The target was a putative PIN-family toxin component of a toxin-antitoxin system from Pseudomonadota.

Target sequence: MRWVLDTNVIVAAFRSRDGASNQILRHAIDQRFDLLLSTALFLEYEAVLKRDEIRAVPRHSLSDVDRIMASIAALATPVDILFRTRPRLRDAGDEMILEVALNGMASAIVTHNLRDFETHPPPECEVLVPRVALEKLIK

Starting minibinder: MKDEKKVKKFVEKIDKVASGEIDIDENKIKDYKKAEKELKELVEEYKNDPDGESIYNRLKSLLILLQRQIKQAKKIVKRKKEAKKQ

Modelled complex:
């Protein structure tokens, strides 16, 4: 299974150890699915996780974020962005997700906001909330 | 910080190499390996800088990702060579 995780899933995983998003990230670390990533998306994850409001609850140091980013870099399947999706979406962050999914031939986009991706999903690509995605991994 | 701009500029260089035509070829691998050499030198620049620990850690993570990208590009080129023999 080749999946791309929307930034809001990474944020939710970082904020709560007991949620579906955190369990999905743990499954990525265990290589239960191929986490697709571009360099641009990698930096978007880092930038969002380093925001003061994101690191405040629960409290995380910048070093904690650096350790998580090193783990993600070590496990991810990098994707060359050969095809651009412009102008399909209003949000540049959503465009980064769609570009990774398209160029990596993703089988799913995992997101808390299904509406962001339902209009023009890549071919044969599902758009899943974290709980539904987790159910596919457990089976 | 000006050091964060260095990281951003280097990321733009990697993205320029990663972007482009559909075909991954030996020239693209050569460009990636050139970027890898430069990134290794940048990592060493910050290795012993006590005020640069955050930059050092970010550069190490980027190096890991670039090395995985090189490995994947080599697999693609190998598969293309094998497909042409059939």
């Amino acid at each position: 299974m080749r999946w791309v995780l929307d930034t809001n899933v990474i944020v939710a995983a970082f904020r709560s150890r007991d949620g579906a998003s955190n369990q999905i990230l743990r499954h990525a670390i265990d290589q239960r699915f191929d986490l697709l990533l571009s360099t641009a998306l990698f930096l978007e994850y880092e930038a969002v996780l380093k925001r003061d409001e994101i690191r405040a609850v629960p409290r995380h140091s910048l070093s904690d974020v650096d350790r998580i980013m090193a783990s993600i870099a070590a496990l991810a399947t990098p994707v060359d962005i050969l095809f651009r999706t412009r102008p399909r979406l209003r949000d540049a962050g959503d465009e980064m997700i769609l570009e990774v999914a398209l160029n990596g031939m993703a089988s799913a986009i995992v997101t808390h906001n299904l509406r962001d991706f339902e209009t023009h999903p890549p071919p044969e690509c599902e758009v899943l909330v974290p709980r539904v995605a987790l159910e596919k991994l457990i089976k | 910080m000006k050091d964060e701009k260095k990281v951003k500029k280097f990321v733009e260089k990697i993205d320029k190499v990663a972007s482009g035509e559909i075909d991954i070829d030996e020239n693209k691998i050569k460009d990636y390996k050139k970027a890898e050499k430069e990134l290794k030198e940048l990592v060493e620049e910050y290795k012993n800088d006590p005020d640069g620990e955050s930059i050092y850690n970010r550069l190490k993570s980027l190096l890991i990702l670039l090395q995985r990208q090189i490995k994947q590009a080599k697999k693609i080129v190998k598969r293309k060579k094998e497909a042409k023999k059939q």

None of these binders was made or tested; all structures and binding effects are predictions.

The first variant was Asp15Val/Ser54His. Asp15, in helix 1, grazed target Thr39 and Ala40, while Ser54, in helix 3, grazed target Lys50 and Asp66. Predicted affinity rose, and this became the current lead. His54 packed against target Leu62 and hydrogen-bonded to Asp66, whereas Val15 made only light contact. Histidine's longer reach may have helped, though neither mutation was tried alone.

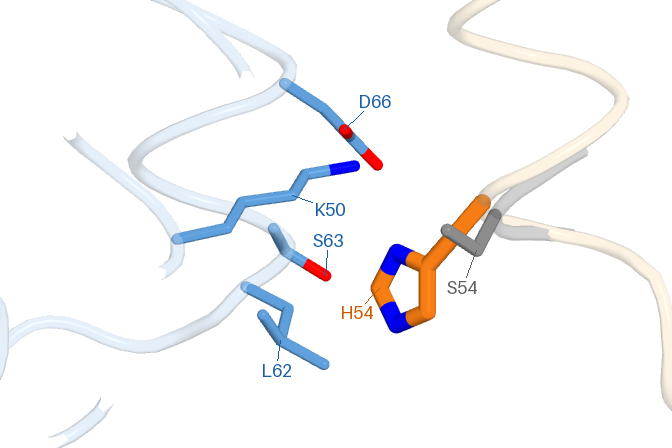
Ser54His, with the old side chain gray, the new one orange, and target Lys50, Leu62 and Asp66 blue. Here and below, any dashes link polar atoms that lie close in one sampled model; the discussion ignores those that don't recur across predictions.

Ile22Met/Leu65Asn changed a loop residue near target Leu82 and a helix 3 leucine resting on target Leu37 and Phe42. It was a far poorer predicted binder and could not be placed reliably. A polar amide probably suited that hydrophobic patch badly.

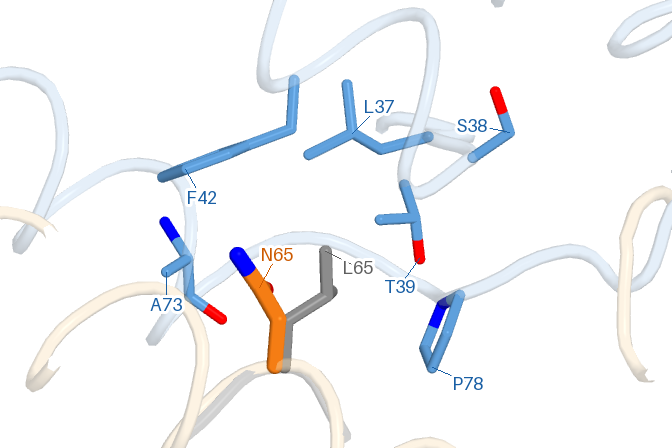
Leu65Asn overlaid on the earlier pose, near target Leu37 and Phe42.

Next came Ala18Ser/Glu21Gly. Ala18 shared a backbone hydrogen bond with target Ile81, and loop residue Glu21 brushed target Leu82. The pair was predicted to boost binding and was kept. Ser18 preserved the backbone bond and added a hydrogen bond to target Thr39, a plausible benefit, although glycine may also have relaxed the loop.

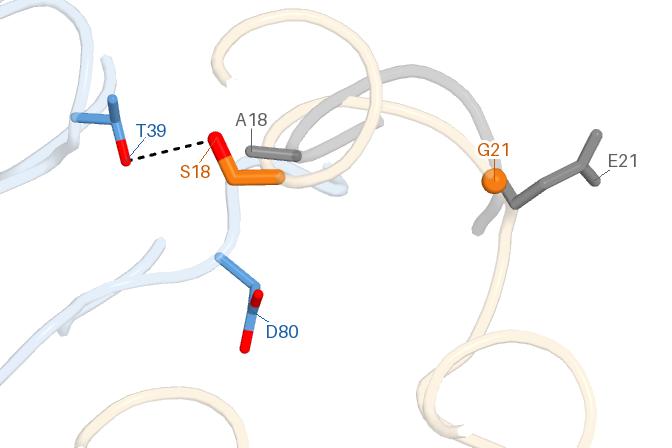
Ala18Ser/Glu21Gly with target Thr39 and Asp80.

Ile24Pro/His54Glu altered a loop isoleucine lying against target Asp80 and Leu82, and the histidine bonded to target Asp66. Predicted affinity fell sharply. Pro24 gave up most of that packing and Glu54 lost the hydrogen bond. Placing a carboxylate near Asp66 may also have caused repulsion.

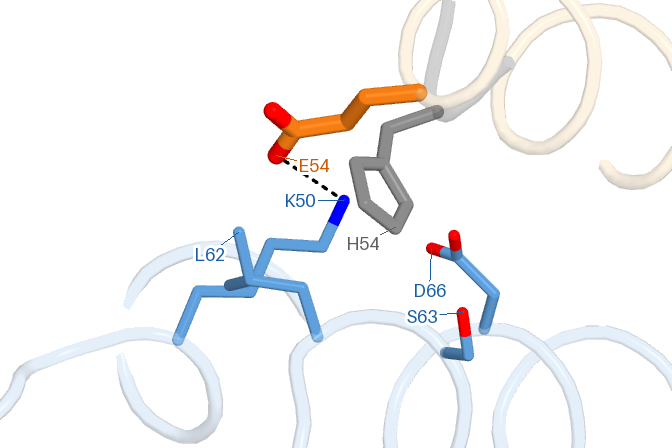
His54Glu with target Lys50, Leu62 and Asp66.

Gly21Ala/His54Leu replaced the same histidine, along with the glycine skimming target Leu82. It came out far behind the current lead in the prediction. Leu54 still met target Leu62 but could not hydrogen-bond to Asp66, and binder Ser18 lost its backbone bond to target Ile81. Either the missing polar group or a disturbed loop could explain the drop.

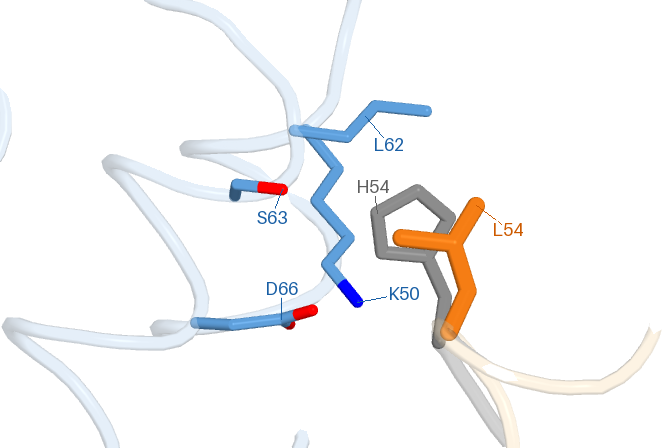
His54Leu with target Lys50, Leu62 and Asp66.

In Glu53Gln/Gln72Arg, the original glutamate hardly reached target Ser63, while the glutamine packed against target Pro78 and bonded to its backbone. Predicted binding was about the same, so the current lead stayed. Gln53 found no steady partner, and Arg72 kept the backbone bond while packing against target Thr77, apparently an even trade.

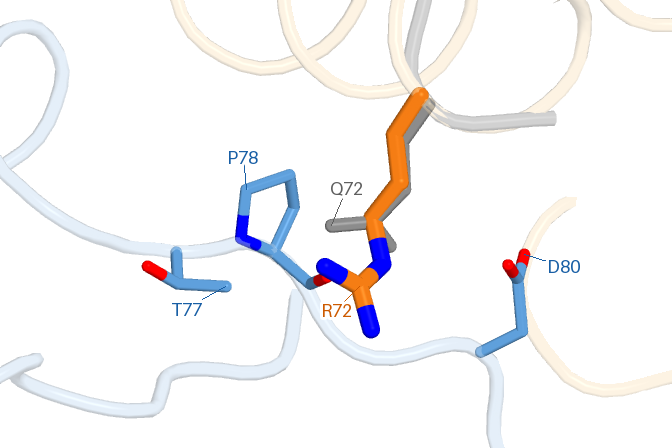
Gln72Arg with target Thr77, Pro78 and Asp80.

Ile14Tyr/Ser61Phe/Leu62Thr/Arg68Tyr followed. In the binder, Ile14 grazed target Thr39, Ser61 and Leu62 met target Phe42, and Arg68 hydrogen-bonded to the target backbone at Ala74 and Ala76. The set was predicted to diminish binding greatly, and no dependable arrangement emerged. Three new aromatic rings may have crowded the interface, but no single mutation can be blamed.

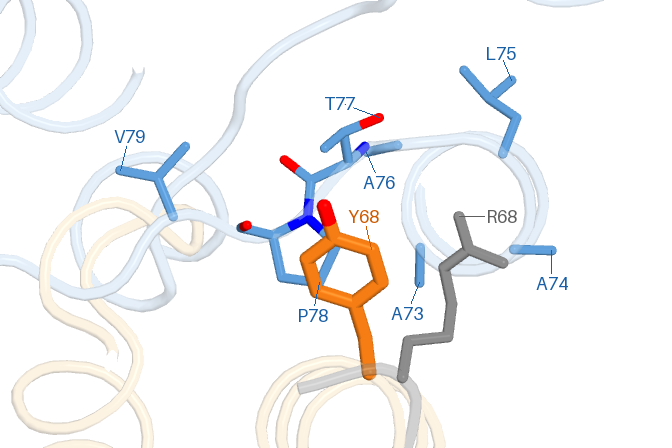
Arg68Tyr overlaid on the earlier pose, near target Ala74, Ala76 and Pro78.

Ser19Asn/Tyr32Glu/Leu62Val/Gln72Ile changed residues touching target Ile81, Asp80, the Phe42 and Leu43 pair, and Pro78, respectively. It came out level in the prediction and was not kept. Val62 lost target Leu43, Ile72 lost the backbone bond, and Glu32 put a negative charge beside target Asp80. Binder Lys28, however, formed a salt bridge with Asp80, which perhaps compensated.

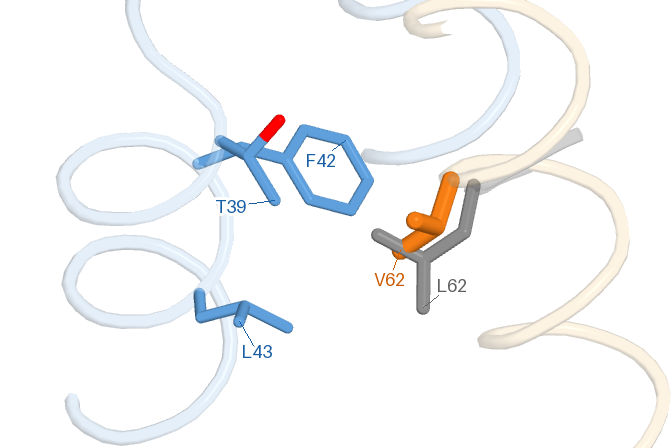
Binder Leu62Val with target Thr39, Phe42 and Leu43.

Tyr32Ile/Arg58Tyr replaced a helix 2 tyrosine hydrogen-bonded to target Asp80 and a helix 3 arginine salt-bridged to target Glu46. Predicted affinity fell steeply, leaving the binder's placement uncertain. Isoleucine has no hydroxyl and tyrosine no positive charge, so both acidic residues probably lost suitable partners.

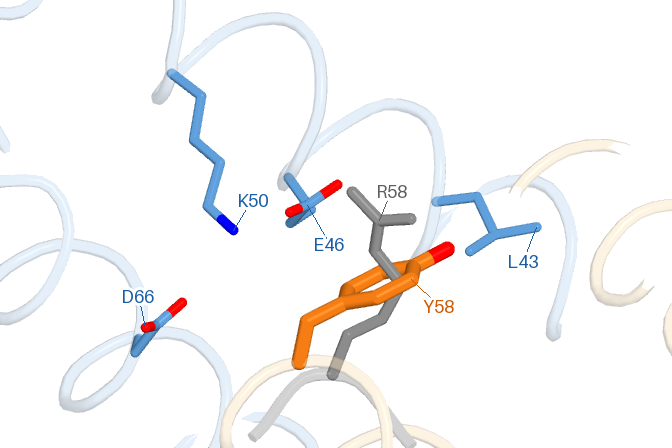
Arg58Tyr with target Leu43, Glu46 and Lys50.

Gln69Phe was a single mutation in helix 3, where glutamine had hydrogen-bonded to target Thr39 and leaned on Pro78. A better predicted binder, it became the current lead. The ring spread across target Pro78, Val79 and Asp80, suggesting that broad packing was worth more here than the hydrogen bond. Binder Ser61 also bonded to the backbone of target Ala70, although some other helix 3 contacts loosened.

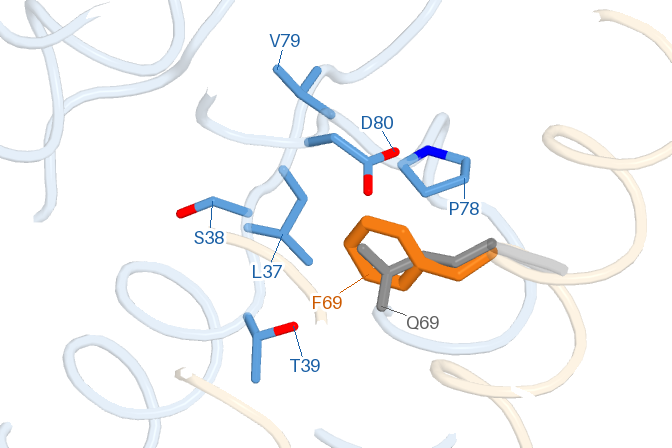
Gln69Phe with target Thr39, Pro78, Val79 and Asp80.

Arg58Tyr/Leu65Tyr exchanged the arginine paired with target Glu46 and the leucine against target Phe42. This variant came out far behind in the prediction, without a trustworthy bound structure. Both variants containing Tyr58 had fared badly, consistent with a useful salt bridge, but Tyr65 may also have been too bulky or polar.

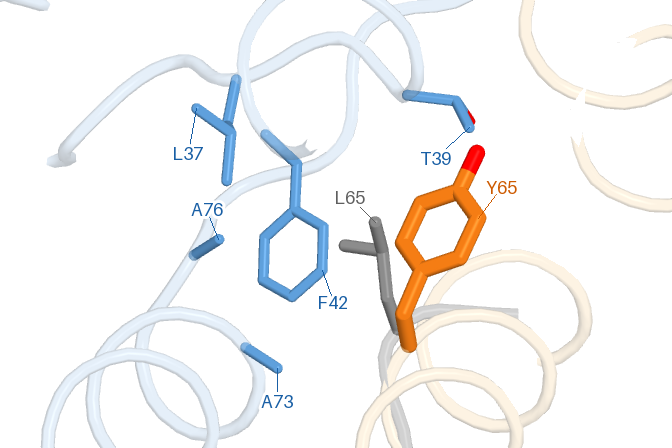
Leu65Tyr overlaid on the earlier pose, near target Leu37, Thr39 and Phe42.

Gly20Phe/Tyr32Gly/Asn57Phe/Arg68His involved a loop glycine near target Ile81 and Leu82, plus the residues contacting target Asp80, Asp66 and the backbone around Ala74. It was predicted to diminish binding severely. With no reliable model of the complex, the cause remained unclear; added bulk and lost hydrogen bonds were both candidates.

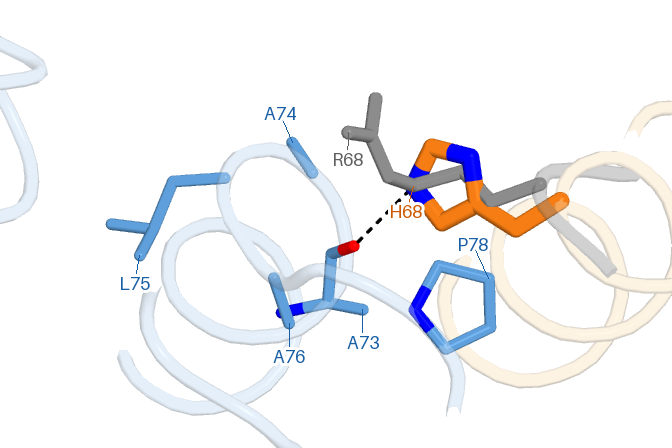
Arg68His with target Ala74, Ala76 and Pro78.

Before Ser19Glu/Asp31Leu/Ile64Thr/Gln72Asn, Ser19 touched target Ile81, Asp31 had no steady partner, Ile64 covered target Ala73 and Ala74, and Gln72 held target Pro78. Predicted affinity rose, and all four mutations were carried forward. Glu19 hydrogen-bonded to target Ser38 and the backbone of Thr39 and Ala40, while its own backbone bonded to target Arg84. Leu31 stayed clear of the target, and Thr64 and Asn72 kept their packing, though the bond to Pro78 was lost. Glu19 was the likeliest contributor, since a carboxylate suits the exposed amides at the start of a helix, but it was not tried alone.

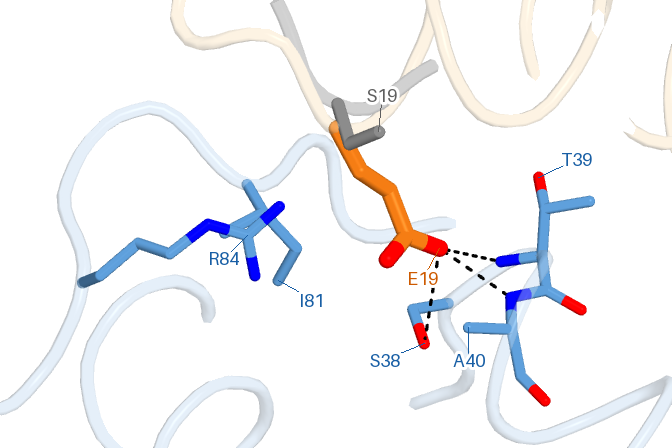
Ser19Glu with target Ser38, Thr39, Ala40, Ile81 and Arg84.

Val11Leu/Glu19Thr/Thr64Ile/Phe69Leu changed that glutamate together with residues resting on target Leu43, the Ala73 and Ala74 pair, and the Pro78 to Asp80 loop. The result was a poorer predicted binder. Both leucines kept most of the earlier contacts and Ile64 met only target Ala73, while Thr19 made none of the glutamate's hydrogen bonds. Losing that network seemed the most likely cost.

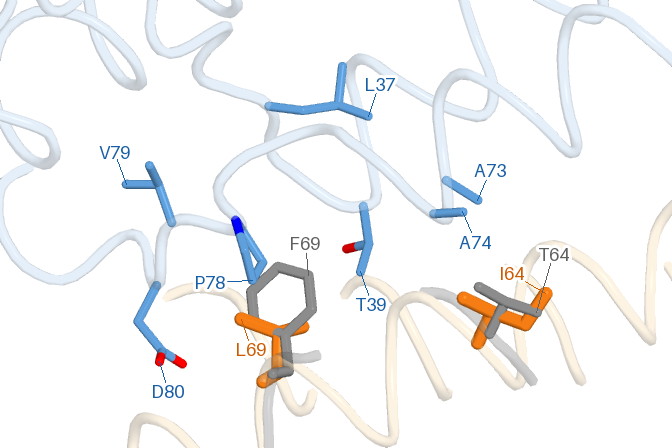
Phe69Leu/Thr64Ile with target Ala73, Ala74, Pro78 and Asp80.

Lys8Gln/Val11Ala lay in helix 1, where Lys8 made no lasting contact and Val11 touched target Leu43. It came out ahead in the prediction and became the current lead. Gln8 remained unengaged and Ala11 still met Leu43, while binder Glu4 gained a salt bridge to target Lys50 and Val15 settled against target Ala40. The smaller residue may have let the helix sit closer.

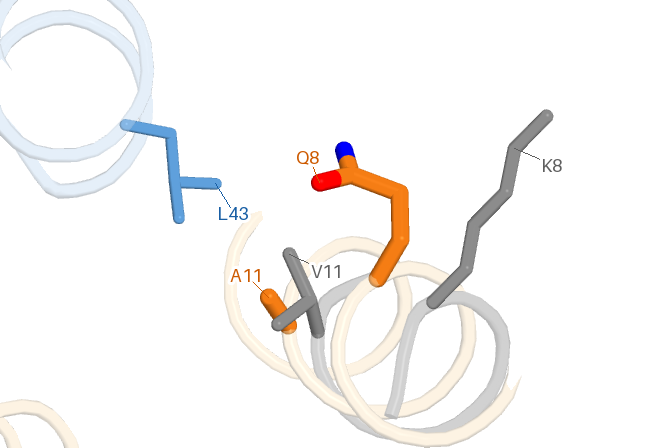
Val11Ala/Lys8Gln with target Leu43.

Val15Ile/Arg68Leu replaced the valine on target Thr39 and Ala40 and the arginine bonded to the target backbone at Ala74 and Ala76. Predicted affinity hardly moved, and the current lead was retained. Ile15 packed as valine had, and Leu68 met target Ala76 and Pro78 without hydrogen bonds. Arginine's bonds thus appeared dispensable here, despite the steep predicted losses of earlier variants carrying tyrosine or histidine among other mutations.

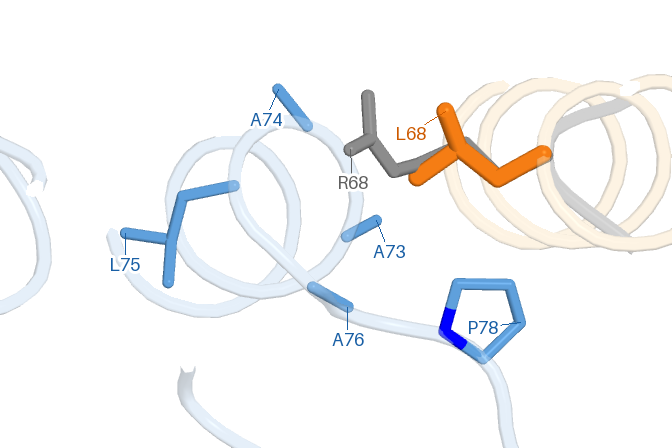
Arg68Leu with target Ala74, Ala76 and Pro78.

Val15Thr/Asn72Ser altered the same valine and the asparagine against target Pro78. Predicted binding was essentially unchanged, and neither mutation was adopted. Thr15 retained target Thr39 but not Ala40, and Ser72 still reached Pro78, suggesting that both positions were tolerant.

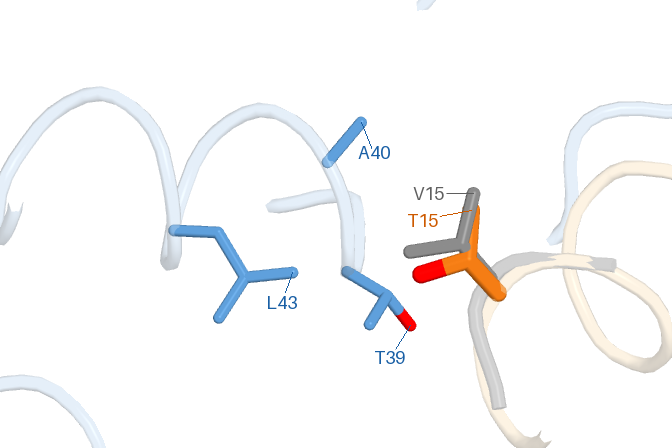
Val15Thr with target Thr39, Ala40 and Leu43.

The best design, a far better predicted binder than the start, carried Lys8Gln/Val11Ala/Asp15Val/Ala18Ser/Ser19Glu/Glu21Gly/Asp31Leu/Ser54His/Ile64Thr/Gln69Phe/Gln72Asn.

Final sequence: MKDEKKVQKFAEKIVKVSEGGIDIDENKIKLYKKAEKELKELVEEYKNDPDGEHIYNRLKSLLTLLQRFIKNAKKIVKRKKEAKKQ

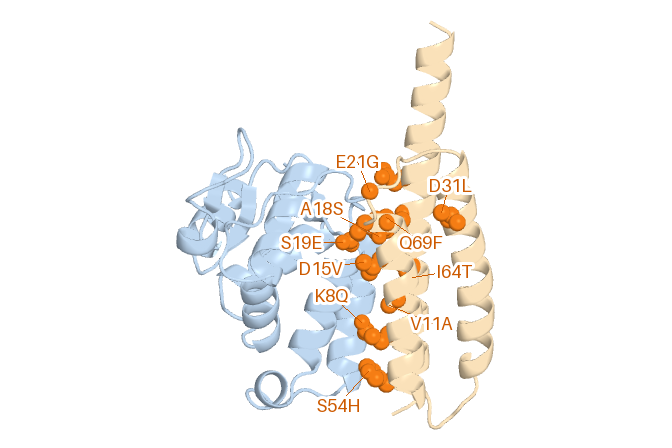
The final complex, with the target pale blue, the binder pale orange, and side chains that differ from the start as orange spheres.

Against this target, the predictions favor an aromatic ring at binder position 69, lying over target Pro78 to Asp80, the only gain traced to a single mutation. From combined mutations, they favor glutamate at 19 to cap the target helix beginning at Thr39, serine at 18 beside it, and histidine at 54 to hydrogen-bond with target Asp66. Small residues at 11 and 21 also accompanied predicted gains.

The models further support keeping leucine at 65 against target Phe42, arginine at 58 opposite target Glu46, and isoleucine at 24 on target Asp80 and Leu82. Binder positions 15 and 72 appear permissive, and 68 accepts leucine as well as arginine. With the caution that these were tried only in combination, the predictions disfavor glutamate or leucine at 54, asparagine at 65, proline at 24, and new rings at 57, 58, 61, 65 or 68 along helix 3.